The starting design was a 118-residue nanobody directed at a bacterial protein, amino acid/amide ABC transporter ATP-binding protein 2 of the HAAT family. It sat across several target loops and neighbouring helices, using all three CDRs and part of its framework. All structures and binding effects described here were predicted by computation, and none was measured.

Target sequence: MTQPVLELRRLRAGYGHRRILNDISLSVEAGEIVALLGRNGAGKSTTLLAIAGFIADVEGEILLDGRPLTGPAHQRARAGTGLVIKGRSLFGSLSVADNLRLCDLAPAALLDIFPELEPRLGVAAGQLSGGEQQMVAVARALLRRPRVVLLDELTFGLSPAMARRVVDAVVSQSRNEGIAVLAVEQHIHIAERIATHAAIVADGEVKLHLRRDELLARAHEVEAIYLGHALDV

Starting design: EVQLVESGGGLVQPGGSLTLSCAASGSTFKLSLVAWYRQAPGKKRELVAGIDRYRRTVYADSVKGRFTISRDNAKNSVYLQMNSLRAEDTAVYYCAVNPVGEGFSYHWGQGTLVTVSS

Backbone model:
Amino acid sequence: MTQPVLELRRLRAGYGHRRILNDISLSVEAGEIVALLGRNGAGKSTTLLAIAGFIADVEGEILLDGRPLTGPAHQRARAGTGLVIKGRSLFGSLSVADNLRLCDLAPAALLDIFPELEPRLGVAAGQLSGGEQQMVAVARALLRRPRVVLLDELTFGLSPAMARRVVDAVVSQSRNEGIAVLAVEQHIHIAERIATHAAIVADGEVKLHLRRDELLARAHEVEAIYLGHALDV
Amino acid sequence: EVQLVESGGGLVQPGGSLTLSCAASGSTFKLSLVAWYRQAPGKKRELVAGIDRYRRTVYADSVKGRFTISRDNAKNSVYLQMNSLRAEDTAVYYCAVNPVGEGFSYHWGQGTLVTVSS
Repeated sequence: MTQPVLELRRLRAGYGHRRILNDISLSVEAGEIVALLGRNGAGKSTTLLAIAGFIADVEGEILLDGRPLTGPAHQRARAGTGLVIKGRSLFGSLSVADNLRLCDLAPAALLDIFPELEPRLGVAAGQLSGGEQQMVAVARALLRRPRVVLLDELTFGLSPAMARRVVDAVVSQSRNEGIAVLAVEQHIHIAERIATHAAIVADGEVKLHLRRDELLARAHEVEAIYLGHALDV
Repeated sequence: EVQLVESGGGLVQPGGSLTLSCAASGSTFKLSLVAWYRQAPGKKRELVAGIDRYRRTVYADSVKGRFTISRDNAKNSVYLQMNSLRAEDTAVYYCAVNPVGEGFSYHWGQGTLVTVSS
């Protein structure tokens, strides 16, 4: 029962001539939420995309439940990955209900996570607020019962109240269903709210691993990595 | 910014086939939802087919079994194979992308005309 759900072993990746990931090694256990912290350009979103099968130039190993995770994105999704990207991934002209049916989900299943969305089931997804769209996108990923869900700035553009609601849903589902979570975040206080552990990334490498209870006490180390000043002097 | 160019429209006899293509620019195409819409004269624009980043598809009931949407992320392209065409399929067909990131709008191509006539 200590085998990680997701394991990255010296993950390297890039786009054509650009190497973005140089050495990403980490693991995520069932029910664990690992935050991947760093400034923009550090390799955070590229890490998620490499796992999800959207990067062609990938070296190292990606393991899901101890088995190599390979192939195109749709095969990885069937193997148990979920991906929630920043922005929308809903068909805006379809109702919320029809967006769920597209994924072979009963529309009523949304209400198991977000019962407040019941009056929205018949509404075109493009008419939802950004927060409501994020709730639907998150629920869609979670209701498929993935082994791991990959979250790219889960709370981006949300009011504080909506951000808390979405975070609470992810935490609850991770705990209750044993879903491993790898979440990209920029801000240490968001990681403190959602994560059990954090991995701080700079220059396509993990520079520091922290438990949740270390984040505030060692915030100066995280800030130094973001600024790049402590080791570059 | 996504730029979309449709091609492949034309005049075809009932029962015939056409393949529509949509070439997209932008680095996030592979993550985007892509759809074909159509608009017949005097009618509202309607969804024909859609495909997400996992190649899950949706079809309007009127085209199921006759039309197939597919995507090629290496070429940033989406295709609509239209078989067993009928006069009621006559419309301007639009490629639309729901881009990743900011905004809530589809980006639309200029459209390509399909005419099904004997």

Numbering is sequential along each chain and follows no antibody scheme. Binder Lys30, Leu31, Arg53 and Tyr54 gathered around target Phe54. Binder Leu33 lay against target Ser89, Leu90 and Phe91, while binder Tyr37 hydrogen-bonded to target Ser93 and binder Gly101 paired backbones with target Lys86.

The first step, Ala35 to Gln with Phe104 to Trp, was predicted to weaken binding greatly. Ala35 in CDR1 had made no steady contact, while Phe104 in CDR3 had rested on target Arg88 and Gly130. The variant found no reliable placement, and neither larger side chain could be blamed alone.

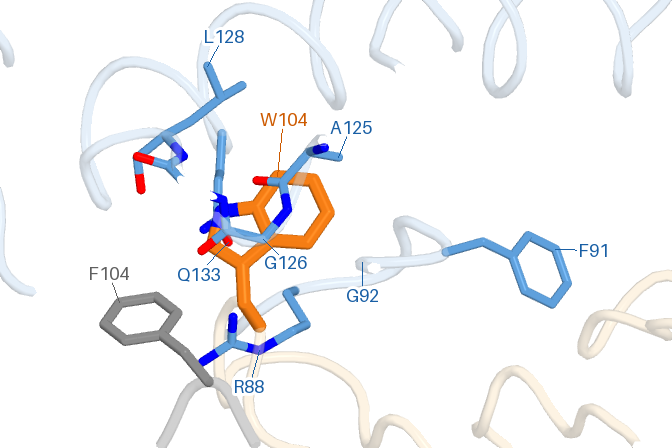
Phe104 to Trp is overlaid on the earlier pose near target Arg88 and Gln133, with the old side chain gray, the new one orange and target residues blue. Only one of the repeated predictions is pictured each time, with dashes for its possible hydrogen bonds; only those that persist from model to model count as bonds in the text.

With Phe104 to Leu alone, predicted binding improved. The position gave up its contacts with target Arg88 and Gly130, including a backbone hydrogen bond, and settled against target Leu90, Ala125 and Gln133. The smaller, branched side chain probably fitted this patch better than a flat ring. Leu104 entered the parent sequence, the best design so far and the basis for further mutations.

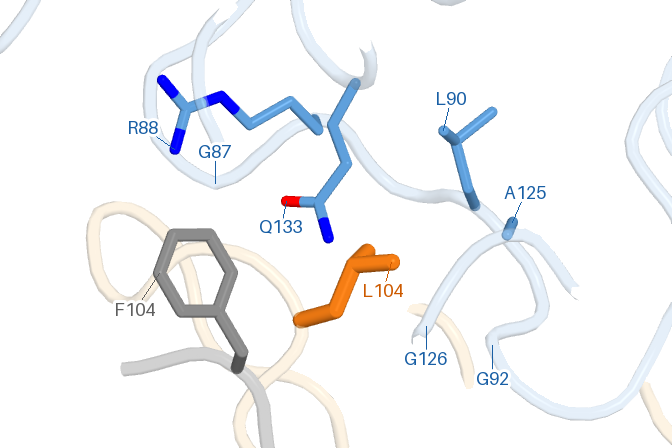
Phe104 to Leu is shown with target Leu90, Ala125 and Gln133.

Gly50 to Asn, combined with Leu104 back to Phe, made the modelled interface deteriorate severely, leaving no dependable pose. The starting design had docked with Phe104, which pointed to Asn50 as the reason placement failed. Gly50 in CDR2 had only grazed target Phe91 and may have had little room for a side chain.

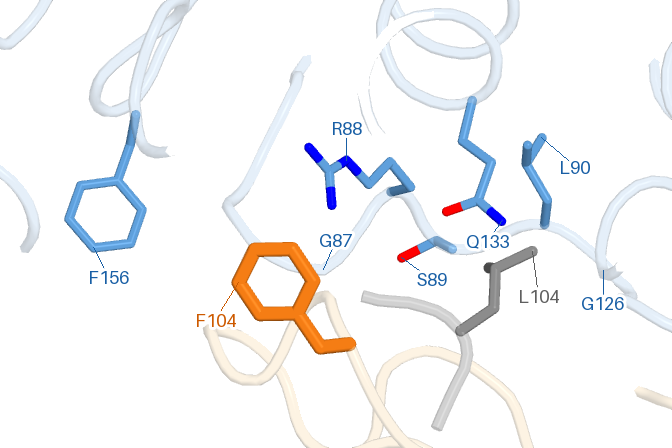
Leu104 to Phe is laid onto the earlier pose beside target Leu90 and Gln133.

Arg56 to Asn reduced predicted binding. In CDR2, arginine had reached target Leu102 and Cys103, whereas asparagine reached only Leu102, suggesting that length helped against this helix. The backbone bond from binder Gly101 to target Lys86 also disappeared.

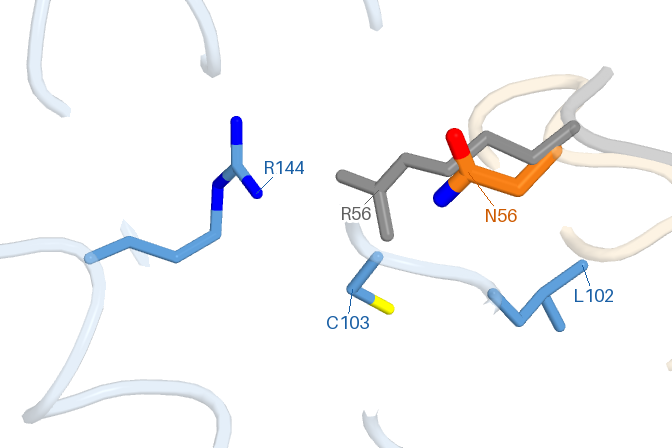
Arg56 to Asn appears with target Leu102, Cys103 and Arg144.

Tyr54 to Thr with Tyr106 to Trp was predicted to be very damaging. Binder Tyr54 in CDR2 had covered target Phe54, Ala73, His74 and Ala77, while Tyr106 in CDR3 had only skimmed the loop around target Phe91. Lost ring packing or added bulk could have been responsible, but no trustworthy pose emerged.

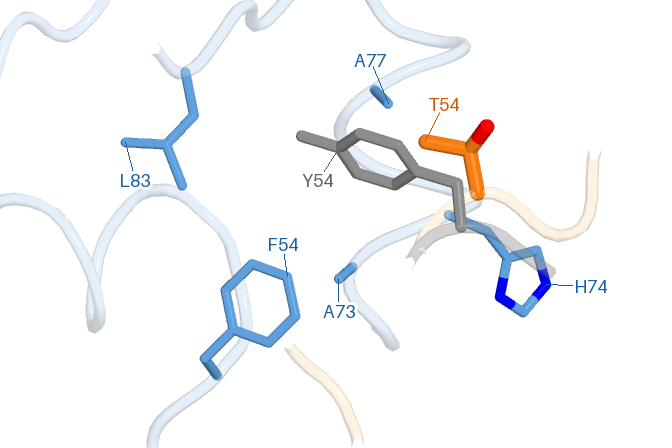
Tyr54 to Thr is drawn against target Ala73, His74 and Ala77.

Predicted binding also fell sharply with Gly50 to Phe and Glu102 to Asn. The original residues had made only glancing contact with target Phe91 and Gly87, respectively, and the variant could not be placed with confidence. Crowding at binder position 50 was again plausible, though the CDR3 mutation may have contributed.

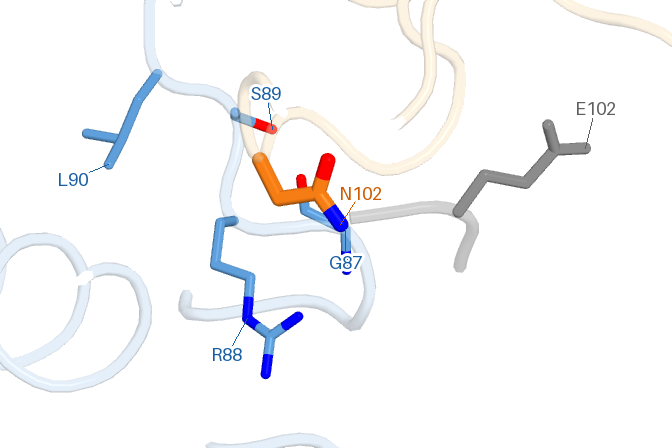
Glu102 to Asn is overlaid on the earlier pose near target Gly87 and Arg88.

Tyr54 to Phe, on its own, was predicted to weaken binding greatly. The ring kept its partners and added target Leu83, while binder Arg56 left target Leu102 and approached the like charge of target Arg140. The hydroxyl seemed to matter, perhaps in positioning CDR2, although it had shown no hydrogen bond to the target and the ring's contacts did not explain the loss.

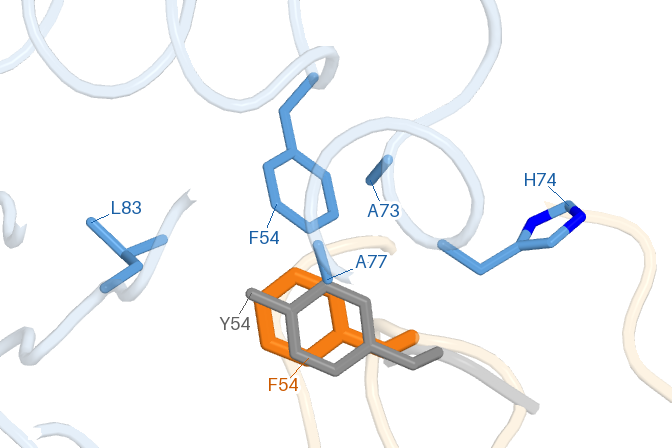
Binder Tyr54 to Phe is shown with target Phe54, His74 and Leu83.

The modelled interface deteriorated badly with Tyr54 to Arg and Arg56 to Gln. This step replaced both the ring lying on the target's Ala73 to Ala77 stretch and the long side chain reaching target Cys103. No convincing pose remained, and the two effects could not be separated.

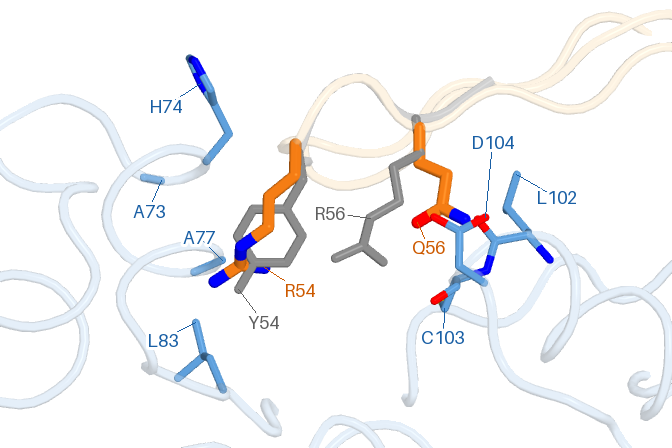
Tyr54 to Arg and Arg56 to Gln are laid onto the earlier pose by target His74 and Cys103.

Arg53 to Met with Asn98 to Gln was predicted to strengthen binding. Arg53 in CDR2 had hydrogen-bonded to target Ser89 and the Leu83 backbone, but sat near the positive target Arg140. Methionine traded those bonds and that likely repulsion for nonpolar packing against target Phe54, Leu83 and Ile85. In CDR3, the longer Gln98 hydrogen-bonded to the backbone of target Leu90, a residue asparagine had only brushed. Elsewhere, binder Val100 shifted from target Ile85 to Lys86, and some framework packing was lost. Either mutation could have supplied the gain, and both were carried forward.

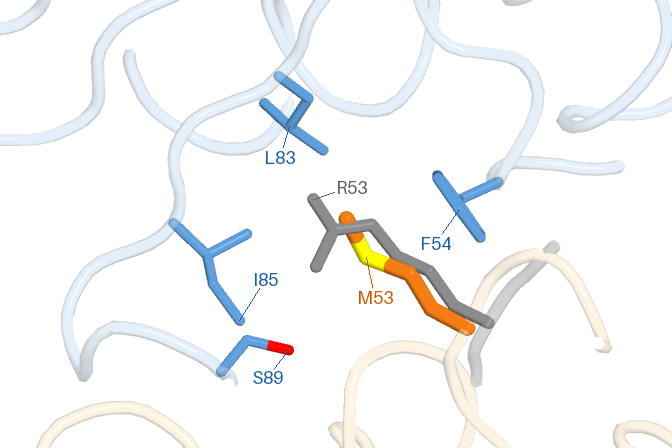
Arg53 to Met appears among target Phe54, Leu83, Ile85 and Ser89.

Pairing Tyr54 to Phe with Arg55 to Asp reduced predicted binding. The ring exchanged target His74 for Leu83, and Asp55 just reached His74, where arginine had made no steady contact. The missing hydroxyl was again a reasonable suspect.

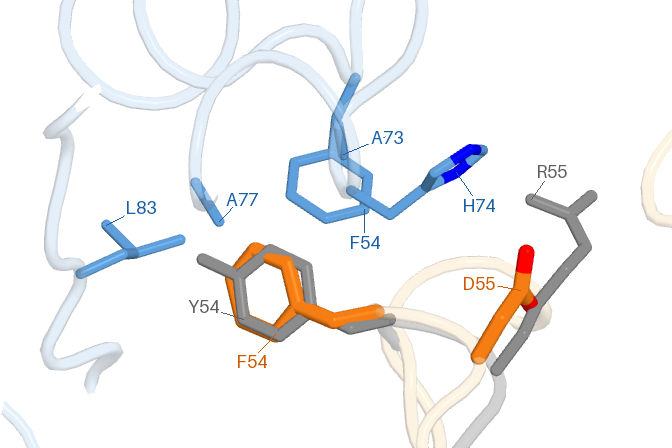
Tyr54 to Phe and Arg55 to Asp are drawn with target His74 and Leu83.

The modelled interface improved with Lys30 to Pro and Tyr106 to Leu. Proline in CDR1 stayed against target Phe54 but lost lysine's hydrogen bond to that backbone, and Leu106 gave up a faint contact with target Phe91. Binder Leu47 regained target Leu94, while binder Tyr54 slipped off target Phe54. Proline may have steadied its loop, but the contacts offered no clear explanation. Both mutations joined the parent sequence.

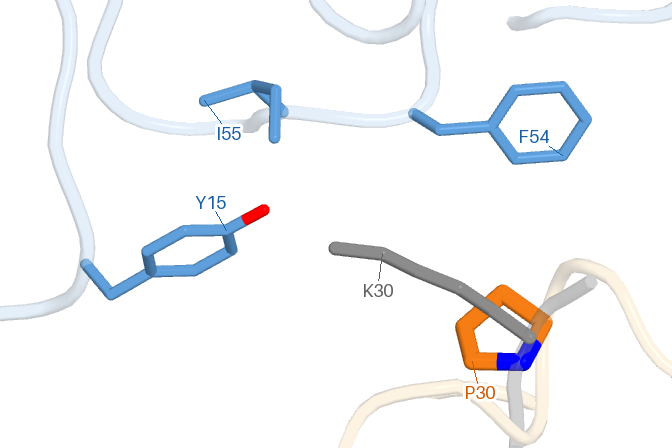
Lys30 to Pro is shown beside target Tyr15, Phe54 and Ile55.

Met53 to Ile with Leu104 to Asn was predicted to be damaging. Ile53 kept target Phe54 but lost Leu83 and Ile85. Asn104 touched target Gly126 and hydrogen-bonded to Gln133, but left Leu90 and Ala125. Both positions shed nonpolar contact, so this step alone could not assign the cost.

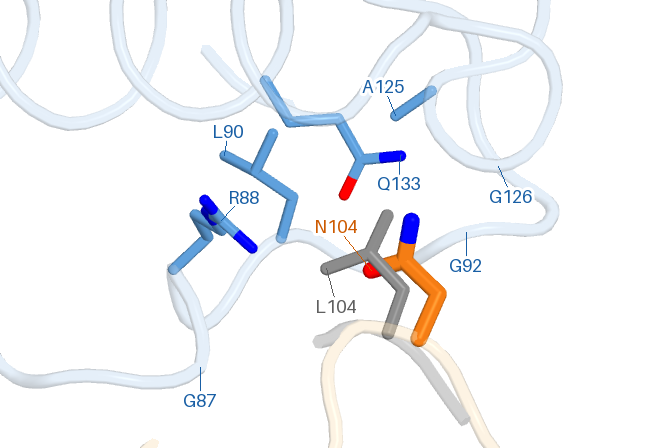
Leu104 to Asn appears with target Leu90, Gly126 and Gln133.

After Asp52 to Val and Arg56 to Tyr, predicted binding was greatly reduced. Locally the changes looked attractive: Val52 pressed more closely on target Phe91, and Tyr56 replaced a like-charge approach to target Arg144 with a hydrogen bond. However, position 56 lost target Leu102, binder Met53 left target Phe54 and Leu83, and binder Tyr37 lost its bond to target Ser93. These losses may have outweighed the gains.

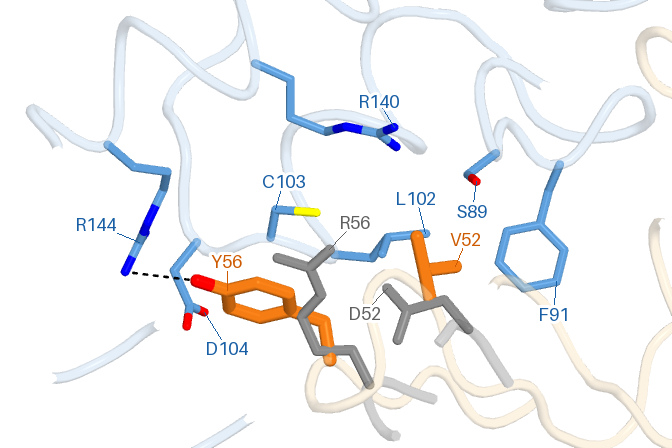
Asp52 to Val and Arg56 to Tyr are shown with target Phe91, Cys103 and Arg144.

Tyr54 to Phe with Val58 to Ile was predicted to weaken binding. The ring added target Phe54 and Leu83, while Ile58 in CDR2 kept target Leu94 and swapped Phe91 for Leu102. Extra ring packing again seemed a poor substitute for the hydroxyl, though isoleucine's share was unknown.

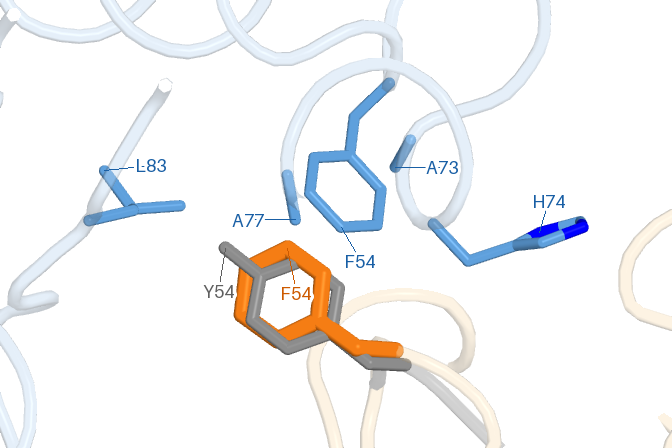
Binder Tyr54 to Phe is drawn near target Phe54, Ala77 and Leu83.

Combining Tyr54 to Phe with Gln98 to Phe made the modelled interface deteriorate steeply. Position 54 kept its helix contacts and added target Phe54. Binder Phe98 leaned on target Phe91, but its side chain could not make glutamine's hydrogen bond to target Leu90. That loss may have added to the cost of removing the hydroxyl.

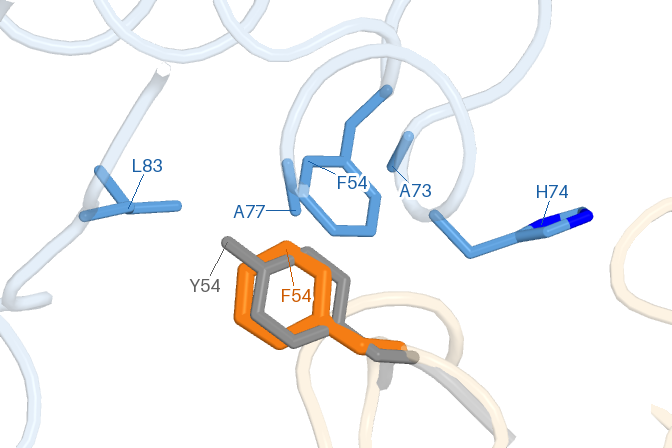
Tyr54 to Phe appears against target Ala73, His74 and Ala77.

Met53 to Ile alone was predicted to be tolerated, with binding about unchanged, and the parent sequence kept methionine. Contacts with target Leu83 and Ile85 vanished, as did the bond from binder Gly101 to target Lys86, so none appeared essential. This also implicated Leu104 to Asn in the earlier paired loss.

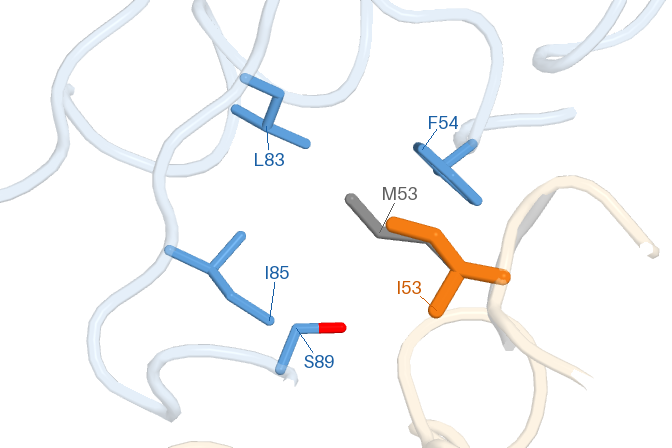
Met53 to Ile is shown with target Phe54, Leu83 and Ile85.

Leu33 to Gln with Gly103 to Glu was predicted to be highly damaging. Gln33 in CDR1 kept leucine's partners and added a hydrogen bond to the target Leu90 backbone. Glu103 in CDR3 made no steady contact, where glycine had grazed target Gly87 and Arg88. Burying a polar amide or losing glycine's flexibility might have been costly, but neither was tested alone.

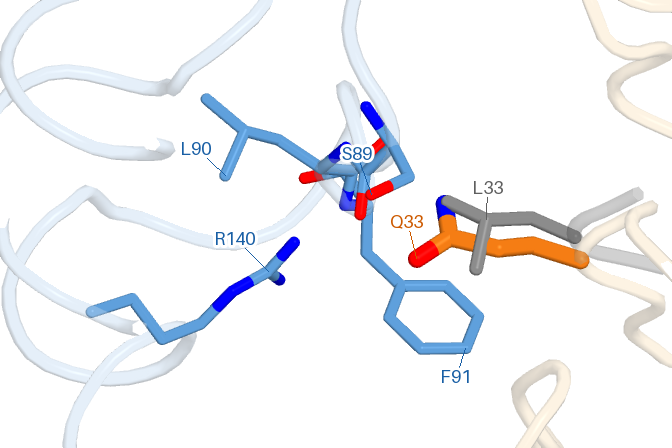
Leu33 to Gln is drawn beside target Ser89, Leu90 and Phe91.

The best design overall carried Lys30 to Pro, Arg53 to Met, Asn98 to Gln, Phe104 to Leu and Tyr106 to Leu. Its interface was modelled with confidence, and its predicted binding was greatly improved over the start.

Final design: EVQLVESGGGLVQPGGSLTLSCAASGSTFPLSLVAWYRQAPGKKRELVAGIDMYRRTVYADSVKGRFTISRDNAKNSVYLQMNSLRAEDTAVYYCAVQPVGEGLSLHWGQGTLVTVSS

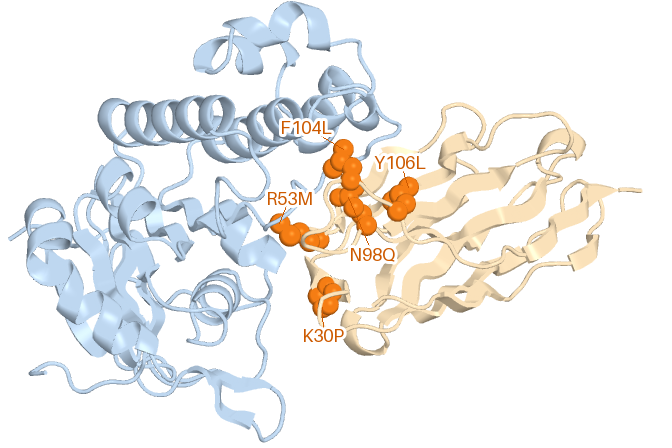
The whole final complex is shown with the target pale blue, the binder pale orange and the side chains changed from the start as orange spheres.

The predictions favored a largely nonpolar binder surface with a few hydrogen bonds. Binder Pro30, Leu31 and Met53 surrounded target Phe54, with isoleucine also acceptable at 53. Binder Leu33, Leu47 and Val58 covered the target loop from Ser89 to Leu94, to which binder Tyr37 and Gln98 hydrogen-bonded. The clearest single-position preferences on the binder were leucine at 104 against target Leu90, Ala125 and Gln133, tyrosine at 54 against the helix around target His74, and the long arginine at 56 despite nearby positive charges. The predictions argued against removing the Tyr54 hydroxyl, enlarging Gly50, or making position 104 aromatic or polar, and less certainly against replacing Leu33 or Gly103. An added contact or hydrogen bond did not by itself mean better predicted binding.